# Designing a minibinder against At3g56030

An arginine projects from a loop beside a largely nonpolar patch of helices. This is the binding site on our target, the mitochondrial pentatricopeptide repeat-containing protein At3g56030 of Arabidopsis thaliana. Every structure and outcome here is a computed estimate, not a measurement.

Target sequence: STVNPNPTASPGRRTCVEFDNLIFKAGSSGDFEAVRRLLNSRVVNACFNTTATFKFLTNTDSYSSSLEDLRRILPQTDAGYTRKHSYETLIARLCKLGRIDDALVLINDMAIGEFGLSTCVFHPILNTLTKKNRIEEAWRVVELMRSHAIPVDVTSYNYFLTSHCYDGDVAEASRVLRKMEEEEEGVMSPDTRTYDALVLGACKSGRVEAAMAILRRMEEEGLSVLYATHAHVIGEMVESGYYALSVEFVMAYAGKDKRLDEENLGSLASKLIKRKRFKEAKMVLKEMSVRGLRMGDALREFHEKNVLQS

Starting binder: SPEEVEHLLKQALRRIEKLMEELEQLSKNLGDENLQEAAEDLYLALWFIYFALLRVRKGDTEKALELIDLAMKILEEAAKELQEAQDKTGNEDLSQAADRLKQAAQELRKAISQLREQLS

The predicted pose of the binder on its target:
Amino acid sequence: STVNPNPTASPGRRTCVEFDNLIFKAGSSGDFEAVRRLLNSRVVNACFNTTATFKFLTNTDSYSSSLEDLRRILPQTDAGYTRKHSYETLIARLCKLGRIDDALVLINDMAIGEFGLSTCVFHPILNTLTKKNRIEEAWRVVELMRSHAIPVDVTSYNYFLTSHCYDGDVAEASRVLRKMEEEEEGVMSPDTRTYDALVLGACKSGRVEAAMAILRRMEEEGLSVLYATHAHVIGEMVESGYYALSVEFVMAYAGKDKRLDEENLGSLASKLIKRKRFKEAKMVLKEMSVRGLRMGDALREFHEKNVLQS
Amino acid sequence: SPEEVEHLLKQALRRIEKLMEELEQLSKNLGDENLQEAAEDLYLALWFIYFALLRVRKGDTEKALELIDLAMKILEEAAKELQEAQDKTGNEDLSQAADRLKQAAQELRKAISQLREQLS
């Protein structure tokens, strides 16, 4: 054989990378009987679905024919959980390609077949639609979930909240929160992503004080504060001209995580320099030096010329 | 009781939601900047009432009080903005909106009172 064997594999046994490559080659050439056989045999070698499994499916071929062939062979591959996971993996691939209608066809296949539907199969569909600002379609998917008695979870609502708050639409974000409250009885609990979205929304609406109050609540609840959450607040403070407050904010939260401190203070200093707010930038850089925080080359040069020499 | 506080907070949420709908319509009809600011404040007050409701359900009375107090302060700002719009326009629908805001604030004050009794 001229095949390049995996050096860690036993003689005569395929590796998971080899299966992925064979599946890609077979699918790309339209040999779906070979795809079916490879999917069935990979499980014997403890090789399961990955993001690479259906990567041969693209937007540059006769993909409607390829999808129909996949729909024909999937019921003949694997069994139980593994087969269900193949449908879920394919749905996620279709969403990545922007093929939402095709993903919904697979949802219907799962609904009328031997599998139950679960909330997680809808997550990539909702994520894609909300990121593309197709909010009305995303709500129709939620209604589809309800028609199948599939619970709408906090992750599902977070996709809507993030989209609305990114646009600064606190009215629509509030309507989503009301829907989440209606899902009560201790089942629906906001998580870190929920609070991150609301901090962003408050910032986008110019309500910095509310954003800080939400952030403080995240910390008091012991929630892990996302790196992005601090960036939202810092960015909005500088954008809105609250330069002194931005310095106060980063100083108030410094001291818990050295890497986060380096990002927050460094980013703020850079933004202040760009806005020609040199007094405030010097304060931040001085504090970075006192705390032993690393600076990038540009910030170090500015610090040496303007803080250390004075 | 915890059930009574939860009921009061849910009533406040419903009143604020209805008030937001009224203010959105009045803002379109009147074009008043104070009405827009009041509506935005009401949305934020709603967020903190919701957070307070979650703390009440977990039995965290002290944090619930902090969140309700913040919501009250936001409602007071909204009330000032409504009063300014009413003084400027003389619109009777704004008087009704102010009354609904007062009702929501009263429910929050009752919730505060009951939560403080639980701490004592």

The 120-residue binder lays its second helix across the site. Its Trp47, Phe48 and Phe51 cover the nonpolar patch, while its Glu37, Glu40 and Asp41 pair with that target arginine, Arg207. Each round modifies the running best, initially this design.

## Round 1: Leu46Phe

Binder Leu46, on helix 2, rests against target Arg178. How would you characterise the impact of Leu46Phe on the bound state?

Result: The bound state is predicted to be greatly destabilised. No reliable pose emerges, so contacts cannot explain why.

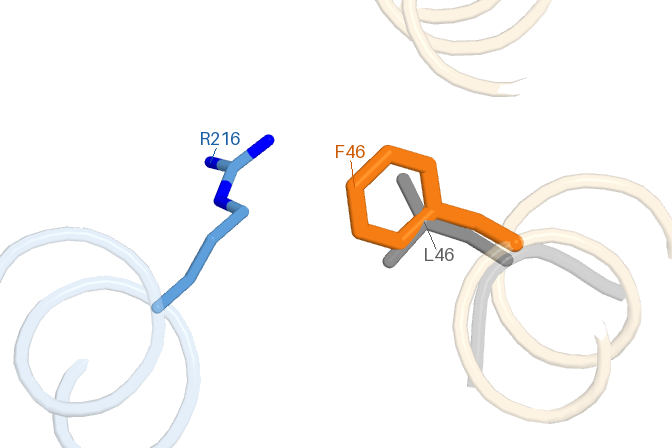
Leu46Phe near target Arg216, with the old binder overlaid on the new pose, the old side chain gray, the new one orange and the target blue. Here and below, any dashes link polar atoms that lie close in one sampled model; the text follows the consensus of the predictions, so the two can differ.

## Round 2: Glu6Arg + Lys10Arg

On helix 1, Glu6 has no lasting target contact and Lys10 grazes target Glu181. What binding outcome do you expect from Glu6Arg + Lys10Arg?

Result: Likely much impaired. Arg10 forms a salt bridge with Glu181, but contacts with target Arg175 and Arg178 are lost, perhaps because the helix shifts.

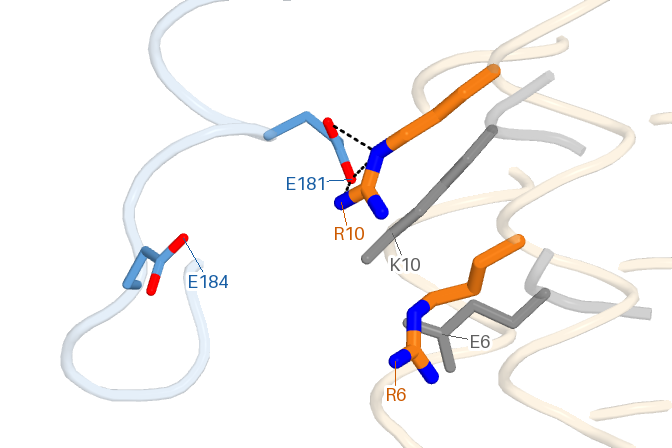
Glu6Arg + Lys10Arg with target Glu181 and Glu184.

## Round 3: Met20Ala

Met20, on helix 1, makes no consistent contact with the target. Does the Met20Ala variant bind less or more avidly?

Result: Far more avidly, by prediction, and it becomes the running best. Ala20 also stays off the target, but binder Glu21 now pairs with target Arg175, and binder Glu40 meets target Val170. Removing bulk may let the binder's helices settle differently.

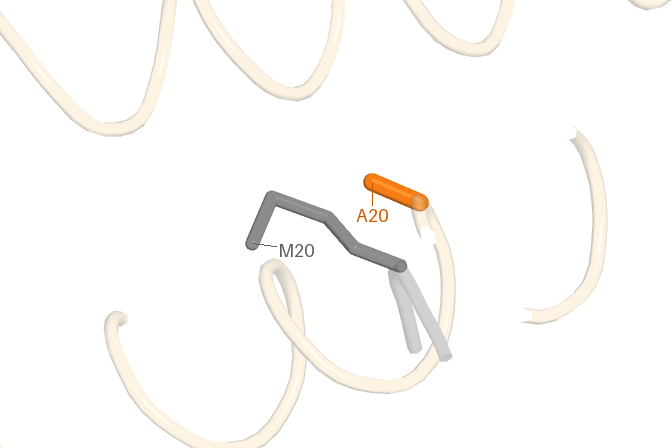
Met20Ala, with no target residue near enough to draw.

## Round 4: Leu13Tyr + Tyr50Phe + Glu81Lys

Leu13 (helix 1) touches target Arg178, Tyr50 (helix 2) covers target Leu177, Glu181 and Pro190, and Glu81 (helix 3) skims Arg207. Are these substitutions likely to strengthen binding?

Result: No, they are predicted to be neutral and are dropped. Tyr13 hydrogen-bonds to the backbone of target Ser174, and Phe50 adds target Met188. Possibly offsetting this, Lys81 brings positive charge near Arg207, which loses its bridge to binder Glu37.

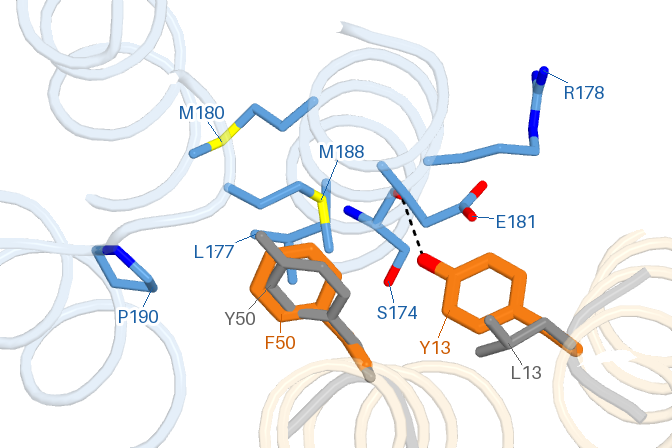
Leu13Tyr + Tyr50Phe with target Ser174, Leu177, Arg178, Glu181, Met188 and Pro190.

## Round 5: Trp47His + Lys63Tyr

Trp47 nestles among target Val170, Leu177, Leu198, Gly201 and Ile214 and hydrogen-bonds to Ser174. Lys63, on helix 3, pairs with target Glu220. What does Trp47His + Lys63Tyr do to binding?

Result: It sharply weakens predicted binding, leaving the pose uncertain. The smaller, more polar histidine probably fills the pocket poorly, although losing the lysine may also matter.

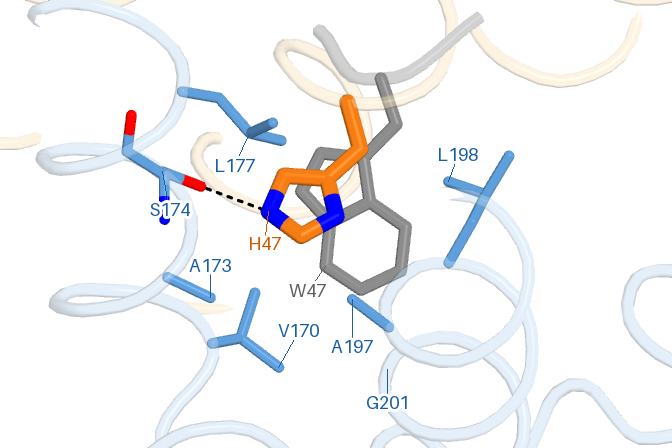
Trp47His with target Val170, Ser174, Leu177, Leu198 and Gly201.

## Round 6: Glu6Arg + Lys10Arg + Glu81Lys

Binder Glu6 still lacks a partner, Lys10 now bridges to target Glu181, and Glu81 brushes Arg207. Do these substitutions push affinity up or down?

Result: Neither direction, the prediction suggests. Arg6 pairs with target Glu185, and binder Arg10 and Arg14 with Glu181, but binder Glu37 and Lys63 lose their bridges. The large penalty of round 2 is absent, so the surrounding sequence seems to matter.

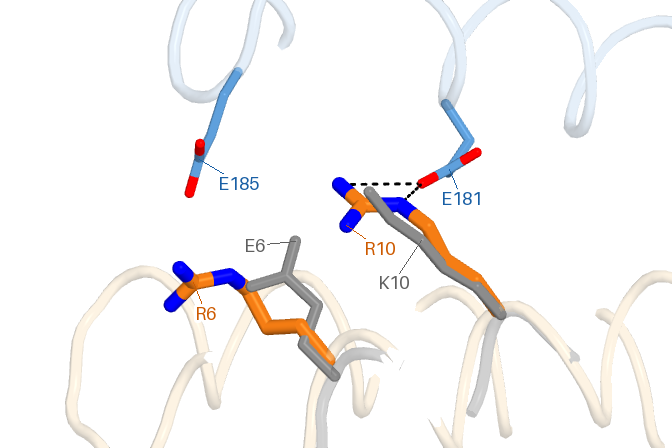
Glu6Arg + Lys10Arg with target Glu181 and Glu185.

## Round 7: Leu46Phe + Ile74Tyr + Glu81Lys

Leu46 now grazes target Ser174. On helix 3, Ile74 has no stable target contact and Glu81 just reaches Arg207. How do these substitutions affect the bound state?

Result: Its computed stability is essentially unaltered, so the running best stays. Phe46 lies against target Ser174 and Arg178, Tyr74 skims target Glu209 and Ala210, and Lys81 nears Arg207. Unlike in round 1, phenylalanine fits, perhaps because Ala20 leaves room.

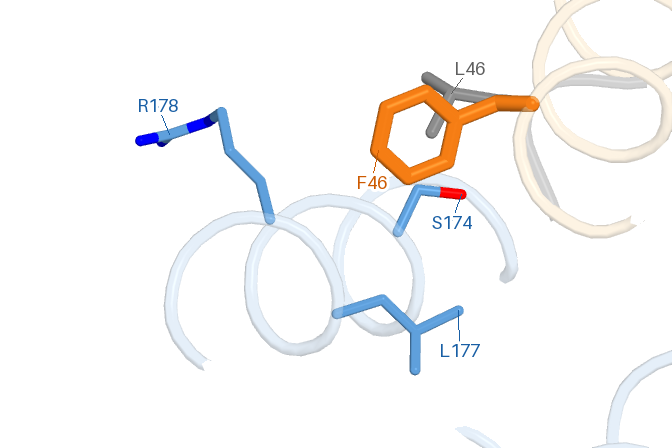
Leu46Phe with target Ser174, Leu177 and Arg178.

## Round 8: Phe48Trp + Glu66Arg

Phe48 covers target Ala210, Ala213 and Ile214, while Glu66, on helix 3, sits near the like-charged target Glu220. What outcome do you expect from Phe48Trp + Glu66Arg?

Result: Likely comparable to the running best. Trp48 trades Ala210 for target Arg217. Arg66 pairs with Glu220 as binder Lys63 lets go, so one bridge may simply replace another.

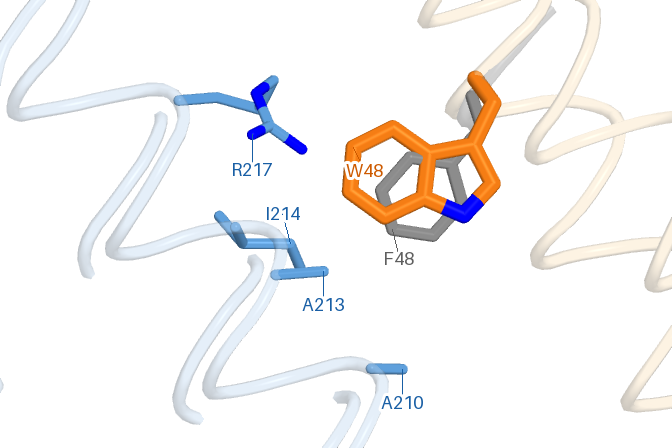
Phe48Trp with target Ala210, Ala213, Ile214 and Arg217.

## Round 9: Ile74Tyr + Glu81Lys

Ile74 remains without a target partner, and Glu81 lightly touches Arg207. Does the Ile74Tyr + Glu81Lys variant bind less or more avidly?

Result: Slightly more avidly, as modelled, and both substitutions are kept. Tyr74 brushes target Arg207, Glu209 and Ala210, and binder Leu44 regains Ala210. Lys81 again nears Arg207, which loses binder Glu37. Added packing may outweigh the repulsion, but neither substitution is tested alone.

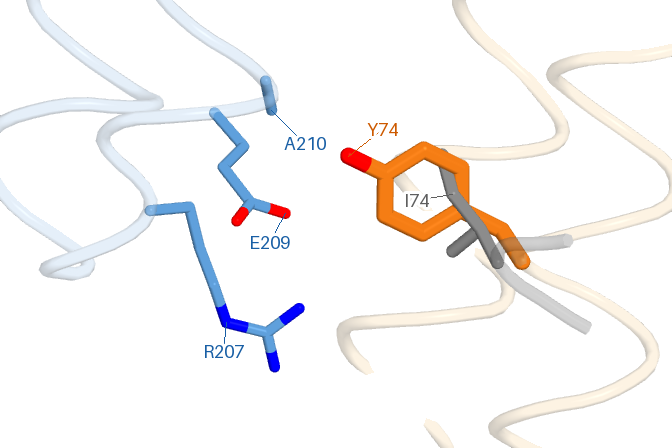
Ile74Tyr with target Arg207, Glu209 and Ala210.

## Round 10: Leu46Phe + Leu67Met

Leu46 now presses against target Ser174 and Arg178, and Leu67, on helix 3, against target Arg217. Is Leu46Phe + Leu67Met likely to strengthen binding?

Result: No, the expected effect is neutral. Both new side chains keep the old partners, suggesting that they do much the same job.

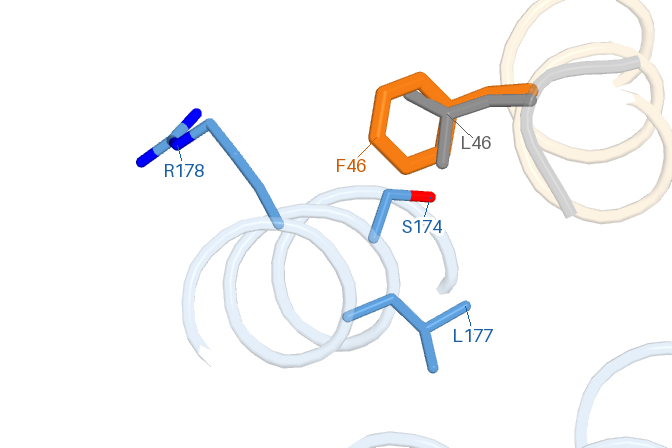
Leu46Phe beside target Ser174, Leu177 and Arg178.

## Round 11: Leu44Met + Leu46Phe + Leu54Arg

Along helix 2, Leu44 touches target Arg207 and Ala210, Leu46 meets Ser174 and Arg178, and Leu54 rests on target Pro190. What do these substitutions do to binding?

Result: Nothing notable; predicted binding holds steady, and none is kept. Met44 additionally reaches target Val170 and Ala202, and Arg54 engages target Glu184 and the Met188 backbone. Contacts lost by binder Lys10 and Leu13 may cancel these gains.

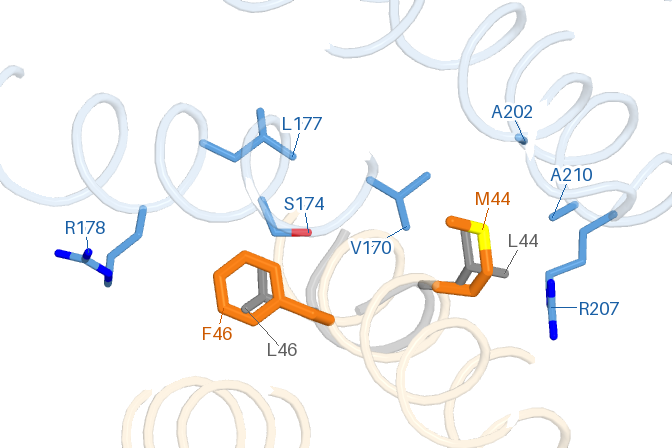
Leu44Met + Leu46Phe with target Val170, Ser174, Arg178, Ala202, Arg207 and Ala210.

## Round 12: Leu13Met + Leu44Met + Leu46Phe + Leu54Met + Lys58Arg

Leu44, Leu46 and Leu54 start as in round 11. Leu13 touches target Arg178 and Glu181, and Lys58, on helix 2, pairs with target Glu221. Does this set push affinity up or down?

Result: Slightly up, by prediction, giving a new running best. Flexible Met44 again extends to Val170 and Ala202, and binder Glu37 recovers Arg207. Phe46, Met54 and Arg58 keep their predecessors' partners, while Met13 disengages. Fuller packing may help, though no single substitution can take the credit.

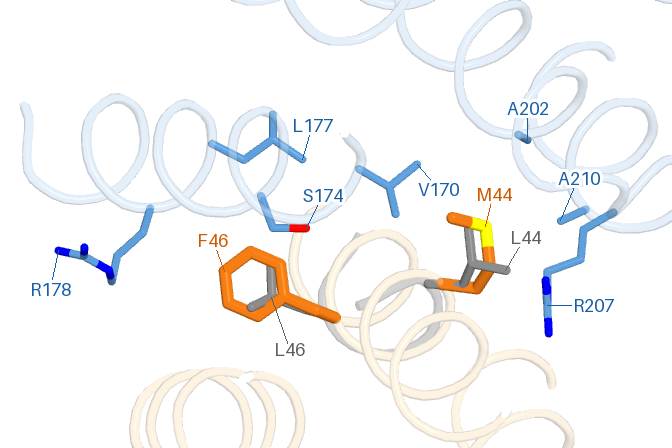
Leu44Met + Leu46Phe among target Val170, Ser174, Arg178, Ala202, Arg207 and Ala210.

## Round 13: Met54Arg + Arg55Tyr + Arg58Lys

Near the end of helix 2, Met54 rests on target Pro190, Arg55 bridges target Glu220 and Glu221, and Arg58 shares Glu221. How do these substitutions affect the bound state?

Result: Its modelled stability is about unaltered. Arg54 hydrogen-bonds to target Gly186, Met188 and Ser189, Tyr55 to Glu221, and Lys58 retains the salt bridge. The new bonds may merely repay the loss of Arg55's bridges.

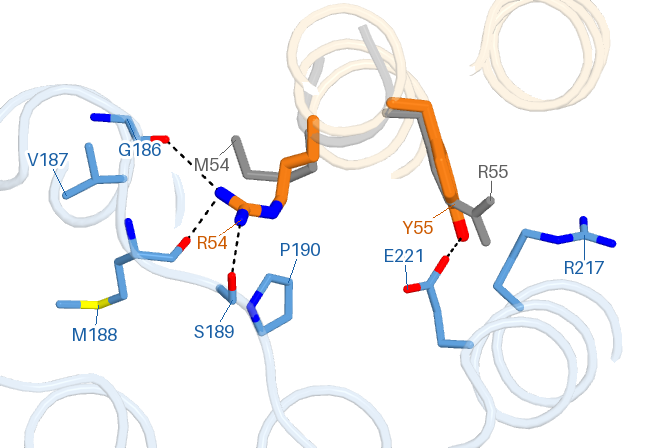
Met54Arg + Arg55Tyr with target Gly186, Met188, Ser189, Pro190 and Glu221.

## Round 14: Met54Arg + Arg55Met + Arg58Lys

Met54 again starts on Pro190, with Arg55 and Arg58 holding the target's glutamates. What outcome do you expect when position 55 becomes methionine instead?

Result: Likely comparable to the running best. Arg54 and Lys58 behave as before, and Met55 leans on target Arg217. A charge at position 55 appears dispensable in this combination.

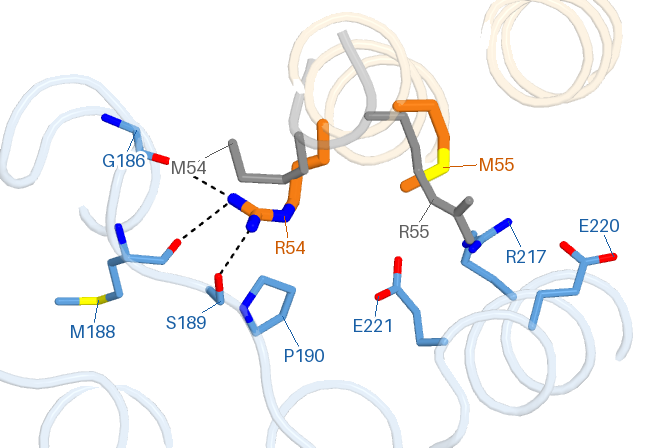
Met54Arg + Arg55Met with target Gly186, Met188, Ser189, Pro190 and Arg217.

## Round 15: Lys10Tyr

Binder Lys10 lies along target Glu181 and forms a salt bridge with it. Does the Lys10Tyr variant bind less or more avidly?

Result: About equally avidly, as computed. Tyr10 still touches Glu181 and hydrogen-bonds to target Glu182, which may compensate for the bridge.

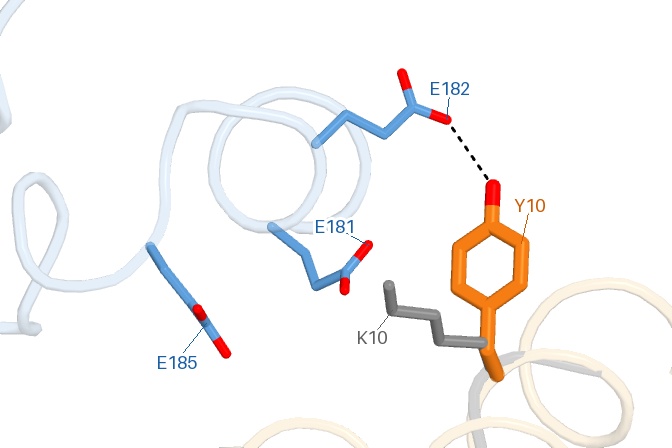
Lys10Tyr with target Glu181, Glu182 and Glu185.

## The overall best design

The round 12 design is predicted to bind far better than the start. It carries Leu13Met + Met20Ala + Leu44Met + Leu46Phe + Leu54Met + Lys58Arg + Ile74Tyr + Glu81Lys.

Final sequence: SPEEVEHLLKQAMRRIEKLAEELEQLSKNLGDENLQEAAEDLYMAFWFIYFALMRVRRGDTEKALELIDLAMKYLEEAAKKLQEAQDKTGNEDLSQAADRLKQAAQELRKAISQLREQLS

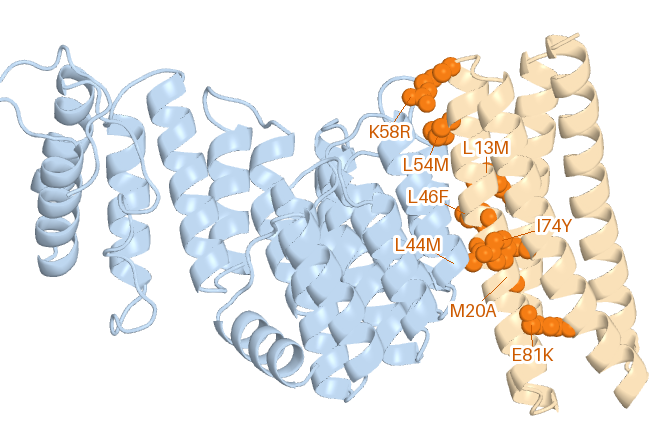
The final complex, with the target pale blue, the binder pale orange and side chains changed from the start as orange spheres.

## What this target wants

The predictions favor an aromatic core on helix 2: Trp47 in the pocket lined by target Val170, Leu177, Leu198 and Ile214, flanked by binder Tyr43, Phe48, Tyr50 and Phe51, with leucine or methionine at 44. Around it, the best design places acids at 37, 40 and 41 against target Arg207, acids at 17 and 21 against target Arg178 and Arg175, and basic residues against target Glu181, Glu220 and Glu221.

The largest predicted gain comes from a small side chain at binder position 20, outside the contact surface. Extra polar contacts at the rim mostly come with losses elsewhere. The predictions argue against replacing Trp47 and Lys63 together, and against introducing Phe46 or Arg6 with Arg10 into the starting design, where the bulky Met20 remains.